# Side-chain choices for a nanobody against an ACT domain

The edge of a β-strand lying beside a helix poses a mixed chemical problem. Exposed backbone groups need hydrogen-bond partners at the proper angles, charged side chains need compensation when they lose water, and the small residues on the helix offer only a shallow surface to grip. This was the site presented to a nanobody (VHH) by an ACT domain-containing protein from Acetobacteraceae.

Target sequence, possibly one domain of the protein: MCDPVLVPVRFSVLAESSPGLLPRLLQPLAKRDLTVDAMTARREGCDMRVELVLEAMPAEMVHLVAGNLGQVIGVMEVRVDTGSALKLVA

Starting nanobody: QVQLVESGGGLVQPGGSLRLSCAASGFAFSEHKITWVRQAPGKGPEWIADISSDGTVHRDDSTKGRFTISRDNAKNTLYLQMTSLKPEDTALYYCTALLVDPRDPNIWRRYRGPGTQVTVSS

Binding was never measured, and all structures and outcomes here are computed predictions. Residues are numbered sequentially along each chain, without an antibody numbering scheme.

In the starting model, the binder's CDR3 ran along the target's strand, with N106, W108 and R110 pairing backbone to backbone with target V80, V78 and M76, respectively. Binder D104 and R109 formed salt bridges with target R79 and E77, respectively, and binder I107 lay against both of those target residues. Binder L98 rested on the helix, while framework P45 touched target I73.

## Round 1: N106S

With N106S in CDR3, the nanobody was predicted to bind far more weakly than the start. The asparagine had leaned on target V80 and paired with its backbone, whereas the serine variant could not be placed reliably. Serine can make the same backbone bond, so the side chain itself probably mattered.

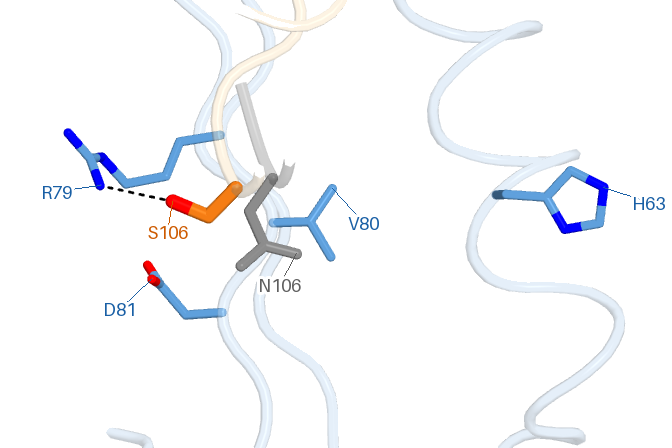
N106S near target H63, R79, V80 and D81, with the old side chain in gray, the new one in orange and target residues in blue. Each close-up shows one of several predicted models, with close polar atoms joined by dashes; the text follows the consensus of the predictions, so the two can differ.

## Round 2: W108Y

W108Y tightened predicted binding, and this variant became the working design. Tryptophan had covered H63, A66 and G67 on the target helix. Tyrosine kept the backbone bond to target V78 and settled against A66 and V80, spanning helix and strand. A smaller aromatic ring may have fitted that junction more comfortably.

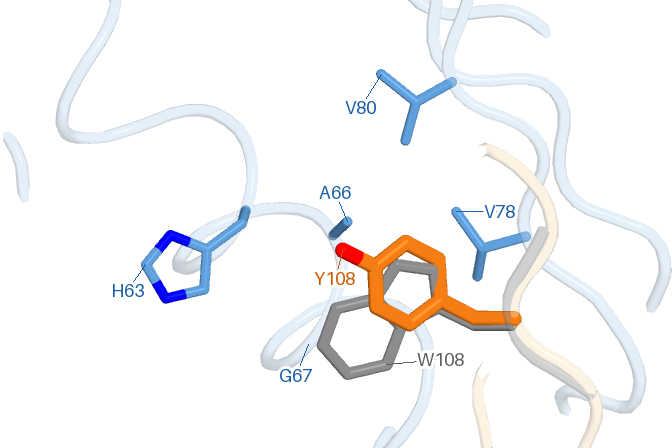
W108Y beside target H63, A66, G67, V78 and V80.

## Round 3: R110Y

The R110Y variant was predicted to bind much more weakly than the working design. This CDR3 arginine had hydrogen-bonded to the backbone of target G70, Q71 and V75, where the helix runs into a loop. Tyrosine gave no dependable pose, perhaps because a rigid ring could not bring a donor to those backbone oxygens.

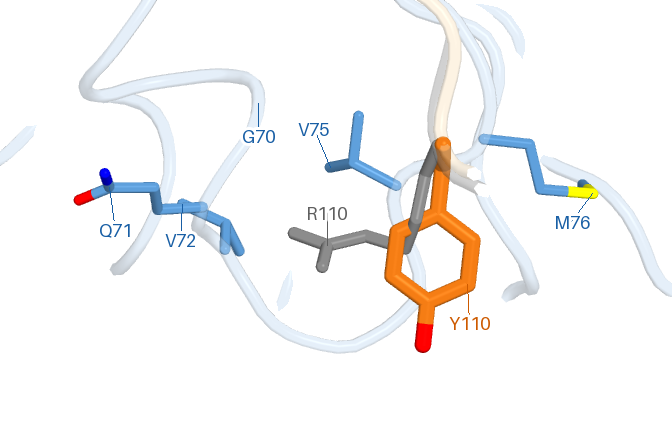
R110Y with target G70, Q71, V72, V75 and M76.

## Round 4: R109Y

Predicted binding weakened sharply with R109Y, one position earlier in CDR3. Arginine had lain along target E77 and formed a salt bridge with it. Tyrosine offers surface for packing but no positive charge, which may be why no convincing complex emerged.

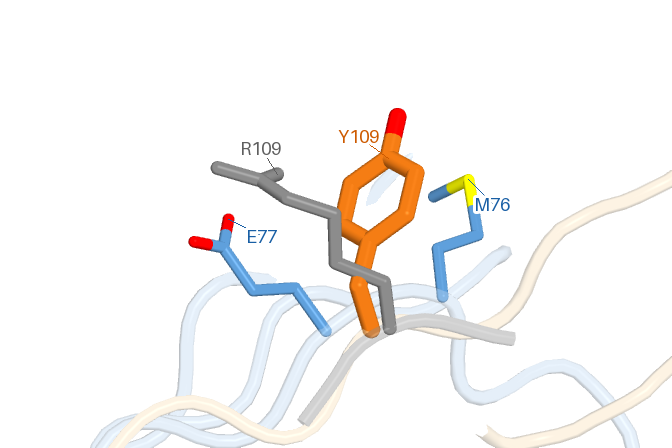
R109Y next to target M76 and E77.

## Round 5: Y108G

Y108G gave a nanobody expected to bind far more weakly. Glycine removed the ring that had sat against target A66 and V80, and the binder's placement became uncertain. Lost packing and a more flexible backbone could both have undermined the pairing with target V78.

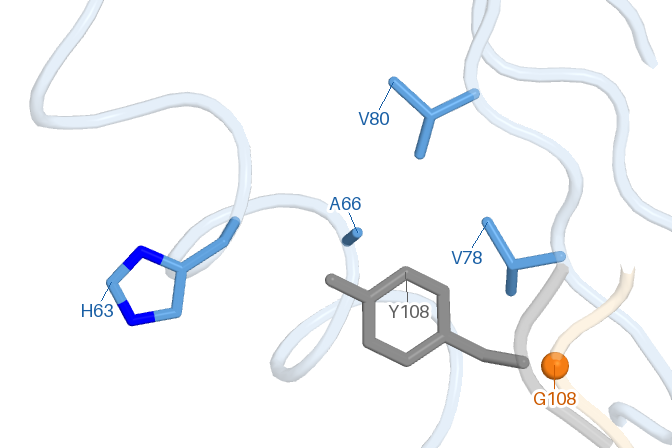
Y108G laid onto the earlier design's pose, near target H63, A66, V78 and V80.

## Round 6: R110G

Much weaker binding was also predicted for R110G, which had no well-defined pose. Glycine could in principle still pair with the backbone of target M76, but it had nothing to replace arginine's bonds to G70, Q71 and V75. Main-chain pairing alone seemed insufficient here.

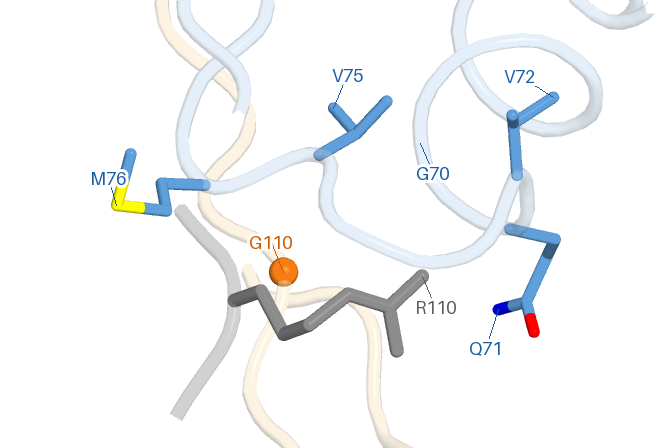
R110G among target G70, Q71, V72, V75 and M76.

## Round 7: L98N

With L98N, near the start of CDR3, the design was predicted to bind far more weakly. Leucine had rested on target G67 and G70, whose lack of side chains leaves a flat patch on the helix. Asparagine is more polar and costlier to bury, a plausible reason why the model found no reliable arrangement.

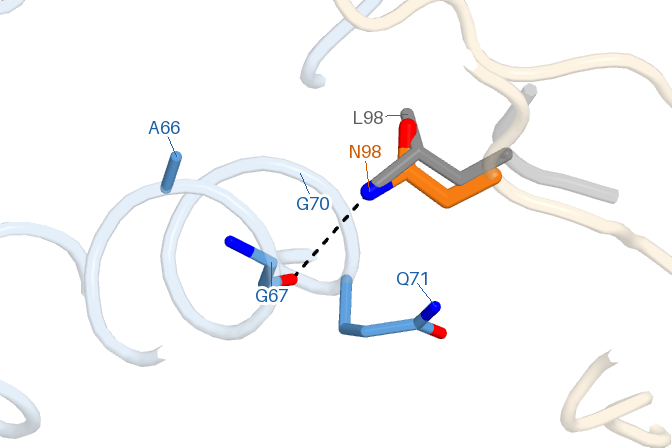
L98N facing target A66, G67, G70 and Q71.

## Round 8: L98M, N106P, I107E and R110Q

Together, L98M, N106P, I107E and R110Q greatly weakened predicted binding and left no trustworthy pose. Proline lacks a backbone NH and could have disturbed the pairing with target V80, while glutamate put a negative charge where isoleucine had touched target E77. The side chains facing the helix and its adjoining loop changed too, so no single mutation could be blamed.

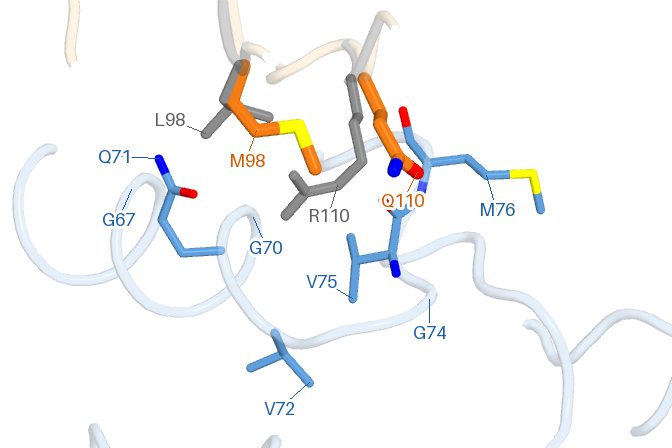
R110Q and L98M laid onto the earlier design's pose, with target G67, G70, Q71, V75 and M76.

## Round 9: R109D

The charge reversal R109D was predicted to make binding much weaker. It replaced the salt-bridge partner of target E77 with another carboxylate. Repulsion was a reasonable explanation, although the complex was too uncertain to show it directly.

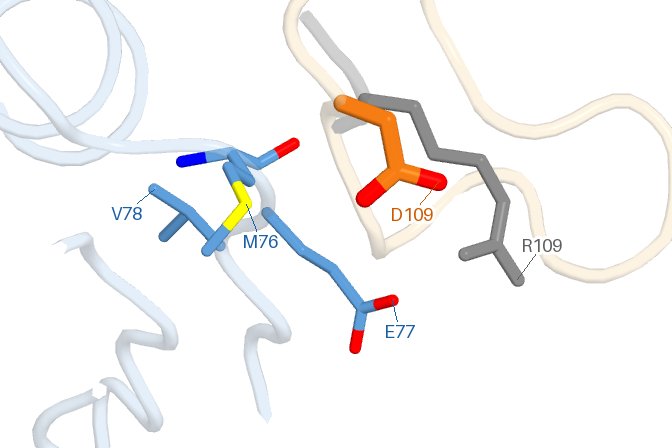
R109D superimposed on the earlier design's pose, beside target M76, E77 and V78.

## Round 10: T35W, L98N, R109E and R110Q

A variant carrying T35W, L98N, R109E and R110Q was expected to bind far more weakly, and it could not be positioned with confidence. Binder T35, in CDR1, had only grazed target Q71. L98N had already been damaging alone, and R109E set like charges together at target E77, so the result said little about the tryptophan or the glutamine.

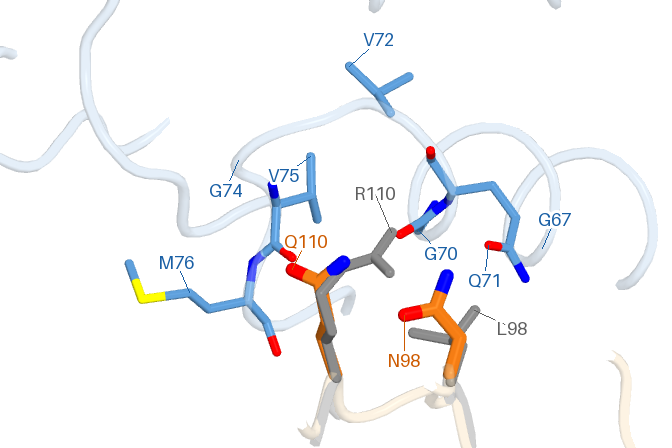
R110Q and L98N laid onto the earlier design's pose, near target G67, G70, Q71, V75 and M76.

## Round 11: N106H

For N106H, the prediction was again much weaker binding. Yet histidine preserved both the backbone bond and the packing with target V80, and it also touched R79. The contacts did not explain the loss, and they showed that an extra contact need not mean a better design.

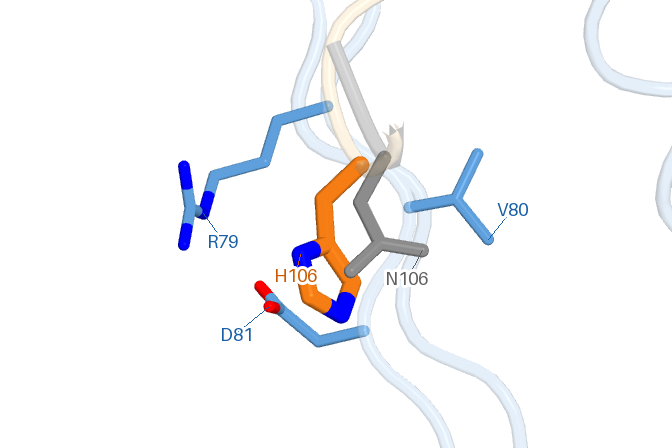
N106H alongside target R79, V80 and D81.

## Round 12: R109G

R109G brought a large drop in predicted affinity, with no settled pose. Glycine introduces neither bulk nor repulsion, so simply losing arginine's hold on target E77 may have been enough, although added flexibility could have contributed. That salt bridge was equally unavailable to tyrosine and aspartate.

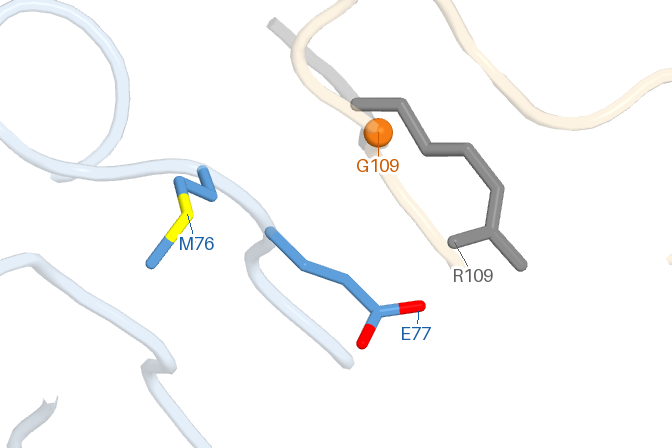
R109G by target M76 and E77.

## Round 13: N106L

The nanobody was predicted to bind much more weakly with N106L. Leucine is close to asparagine in size and might have suited target V80, but no reliable complex resulted. Alongside serine and histidine, this suggested a preference for asparagine's particular shape and polarity.

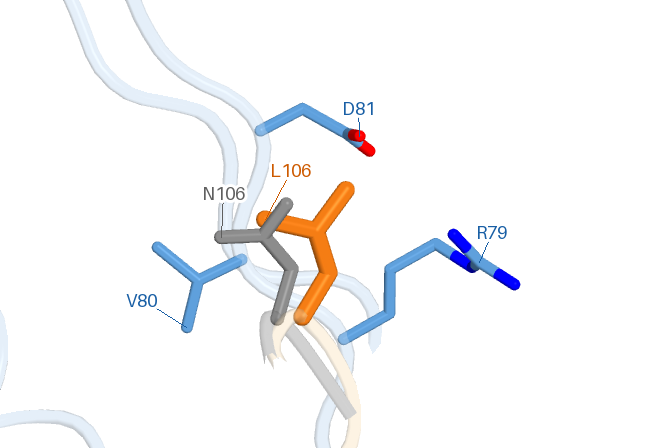
N106L with target R79, V80 and D81.

## Round 14: R110N

The R110N variant was predicted to bind more tightly, and the mutation joined W108Y in the working design. Asparagine still hydrogen-bonded to the backbone of target G70 and V75 and kept the pairing with M76, but it gave up arginine's contacts with Q71. Binder L98 now reached target Q71, while binder Y108 lost its contact with target V80. A positive charge was evidently dispensable, and a compact amide may have satisfied the loop with less side-chain motion to freeze.

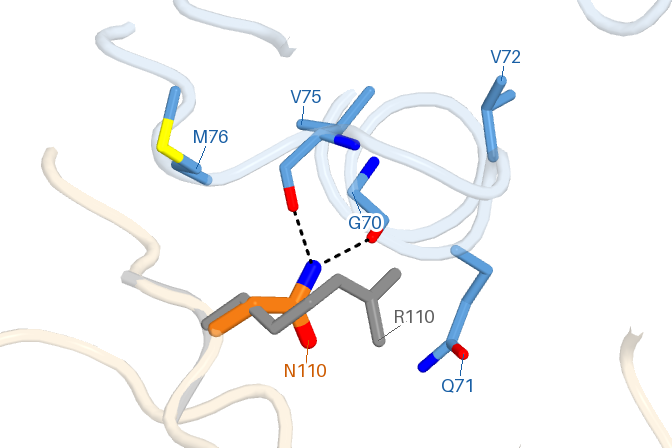
R110N against target G70, Q71, V72, V75 and M76.

## Round 15: L98N

Repeated on the new working design, L98N again made predicted binding far weaker. This time a pose could be read: leucine had covered target G67, G70 and Q71, while asparagine touched only G70. Binder N110 also lost its bond to target V75, although binder Y108 regained contact with target V80. Leucine may therefore have helped to seat its neighbours as well as covering the helix.

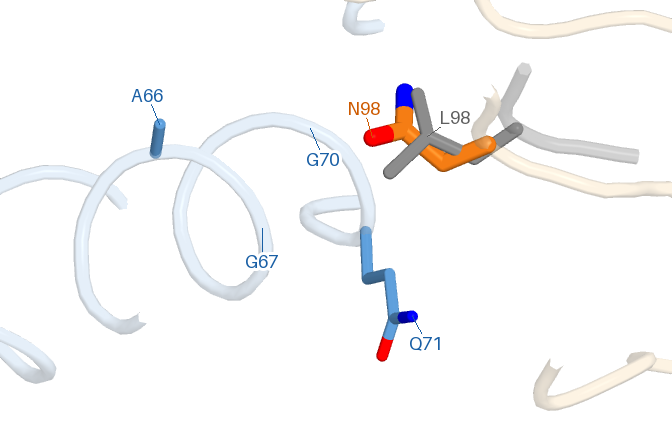
L98N over target A66, G67, G70 and Q71.

## Round 16: L98I, D104K, Y108R and N110V

The combination of L98I, D104K, Y108R and N110V was predicted to bind much more weakly. Isoleucine no longer reached target G67, and lysine made no lasting contact where aspartate had brushed target R79. Arginine stayed on target A66 but lacked the hydrogen bond that tyrosine made to H63 in the working design.

Valine nestled against target G70, V75 and M76, but its side chain could not hydrogen-bond to their backbone. New bonds from binder N106 to target V80 and D81 apparently did not compensate, and the cost of each mutation remained unresolved.

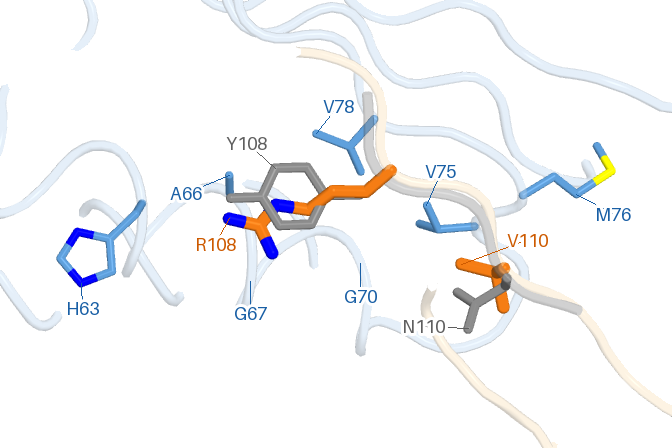
Y108R and N110V with target H63, A66, G70, V75, M76 and V78.

## Round 17: D54G, V57T, I107F and N110K

Tighter binding was predicted for D54G, V57T, I107F and N110K together, and all four entered the working design. Lysine kept the bonds to the backbone of target G70 and V75 and added V72. An ammonium group generally suits the carbonyl oxygens exposed at the end of a helix.

Phenylalanine lay on target E77 and R79, as isoleucine had, while the binder's CDR2 positions 54 and 57 made no persistent contact before or after. Binder N106 gained a hydrogen bond to target H63, and binder Y108 packed against target V78. Lysine offered an appealing explanation, but no variant isolated its contribution.

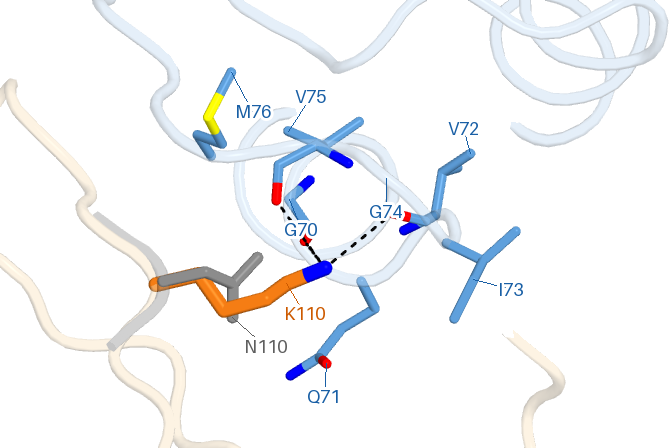
N110K amid target G70, Q71, V72, I73, G74, V75 and M76.

## Round 18: N106L

On this background, the N106L variant was predicted to bind more weakly, so asparagine stayed. Leucine retained the packing and backbone bond with target V80 but lost the hydrogen bond to H63. That bond was probably only part of the reason, since leucine had also been unfavorable in round 13, when the working design lacked it.

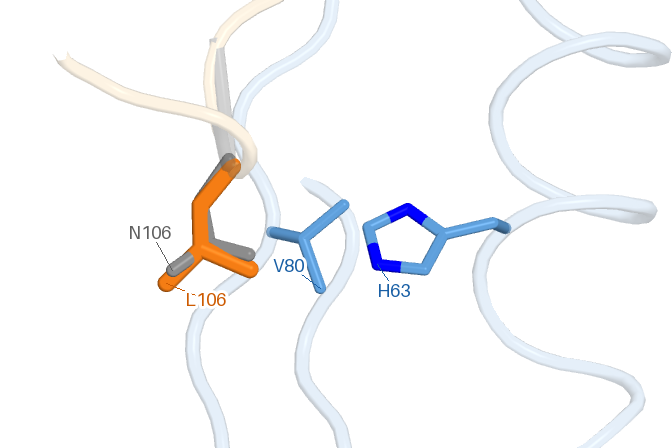
N106L near target H63 and V80.

## Round 19: K110F

K110F weakened modelled binding severely and left the pose undetermined. Phenylalanine had no side-chain donor to replace lysine's bonds to target G70, V72 and V75. As with tyrosine earlier, a bulky ring seemed poorly matched to this polar turn.

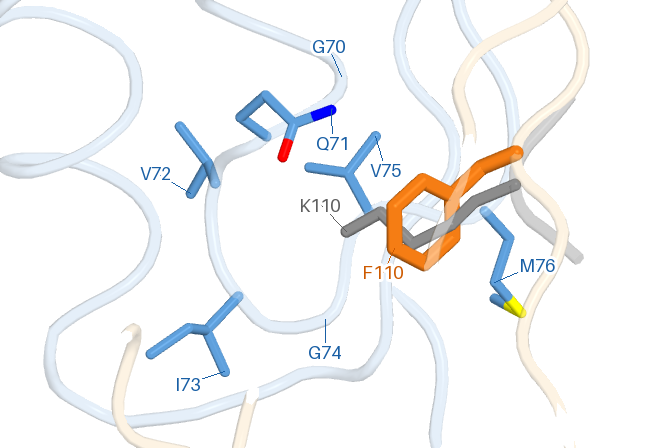
K110F beside target G70, Q71, V72, I73, G74, V75 and M76.

## The resulting design: D54G, V57T, I107F, W108Y and R110K

The best design overall came from round 17. It was predicted to bind far more tightly than the start, and its interface was modelled with confidence.

Its sequence: QVQLVESGGGLVQPGGSLRLSCAASGFAFSEHKITWVRQAPGKGPEWIADISSGGTTHRDDSTKGRFTISRDNAKNTLYLQMTSLKPEDTALYYCTALLVDPRDPNFYRKYRGPGTQVTVSS

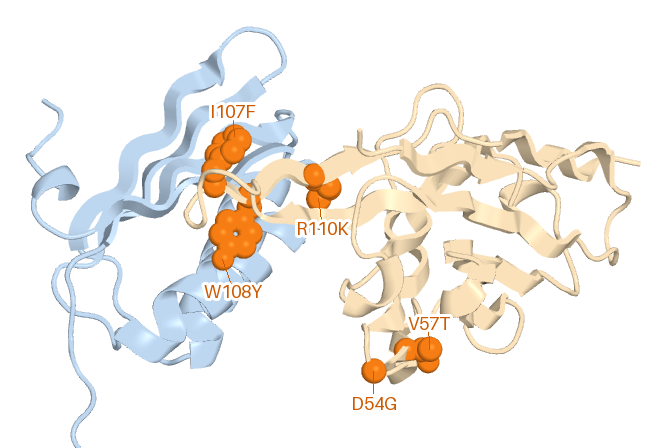
The whole final complex, with the target in pale blue, the binder in pale orange and side chains that differ from the start as orange spheres.

## What this target wants from a binder

The predictions favored a CDR3 whose positions 106, 108 and 110 paired with the backbone of target V80, V78 and M76. Asparagine was preferred at binder 106 over serine, histidine and leucine. At 108, tyrosine did better than tryptophan between helix and strand. Position 110 favored a side chain that donated hydrogen bonds to the backbone at the helix end: asparagine improved on arginine, and lysine served in the best design, although it arrived with other mutations.

Around that core, the models favored arginine at binder 109 opposite target E77 and leucine at 98 over the helix glycines. Either isoleucine or phenylalanine at 107 could cover target E77 and R79. In the final model, binder D104 paired with target R79 and framework V37 and P45 met target I73, but none of these was tested alone.

The predictions argued against glycine anywhere from binder 108 to 110, aromatic rings at 109 or 110, an acid facing target E77, and a polar amide in place of the leucine at 98.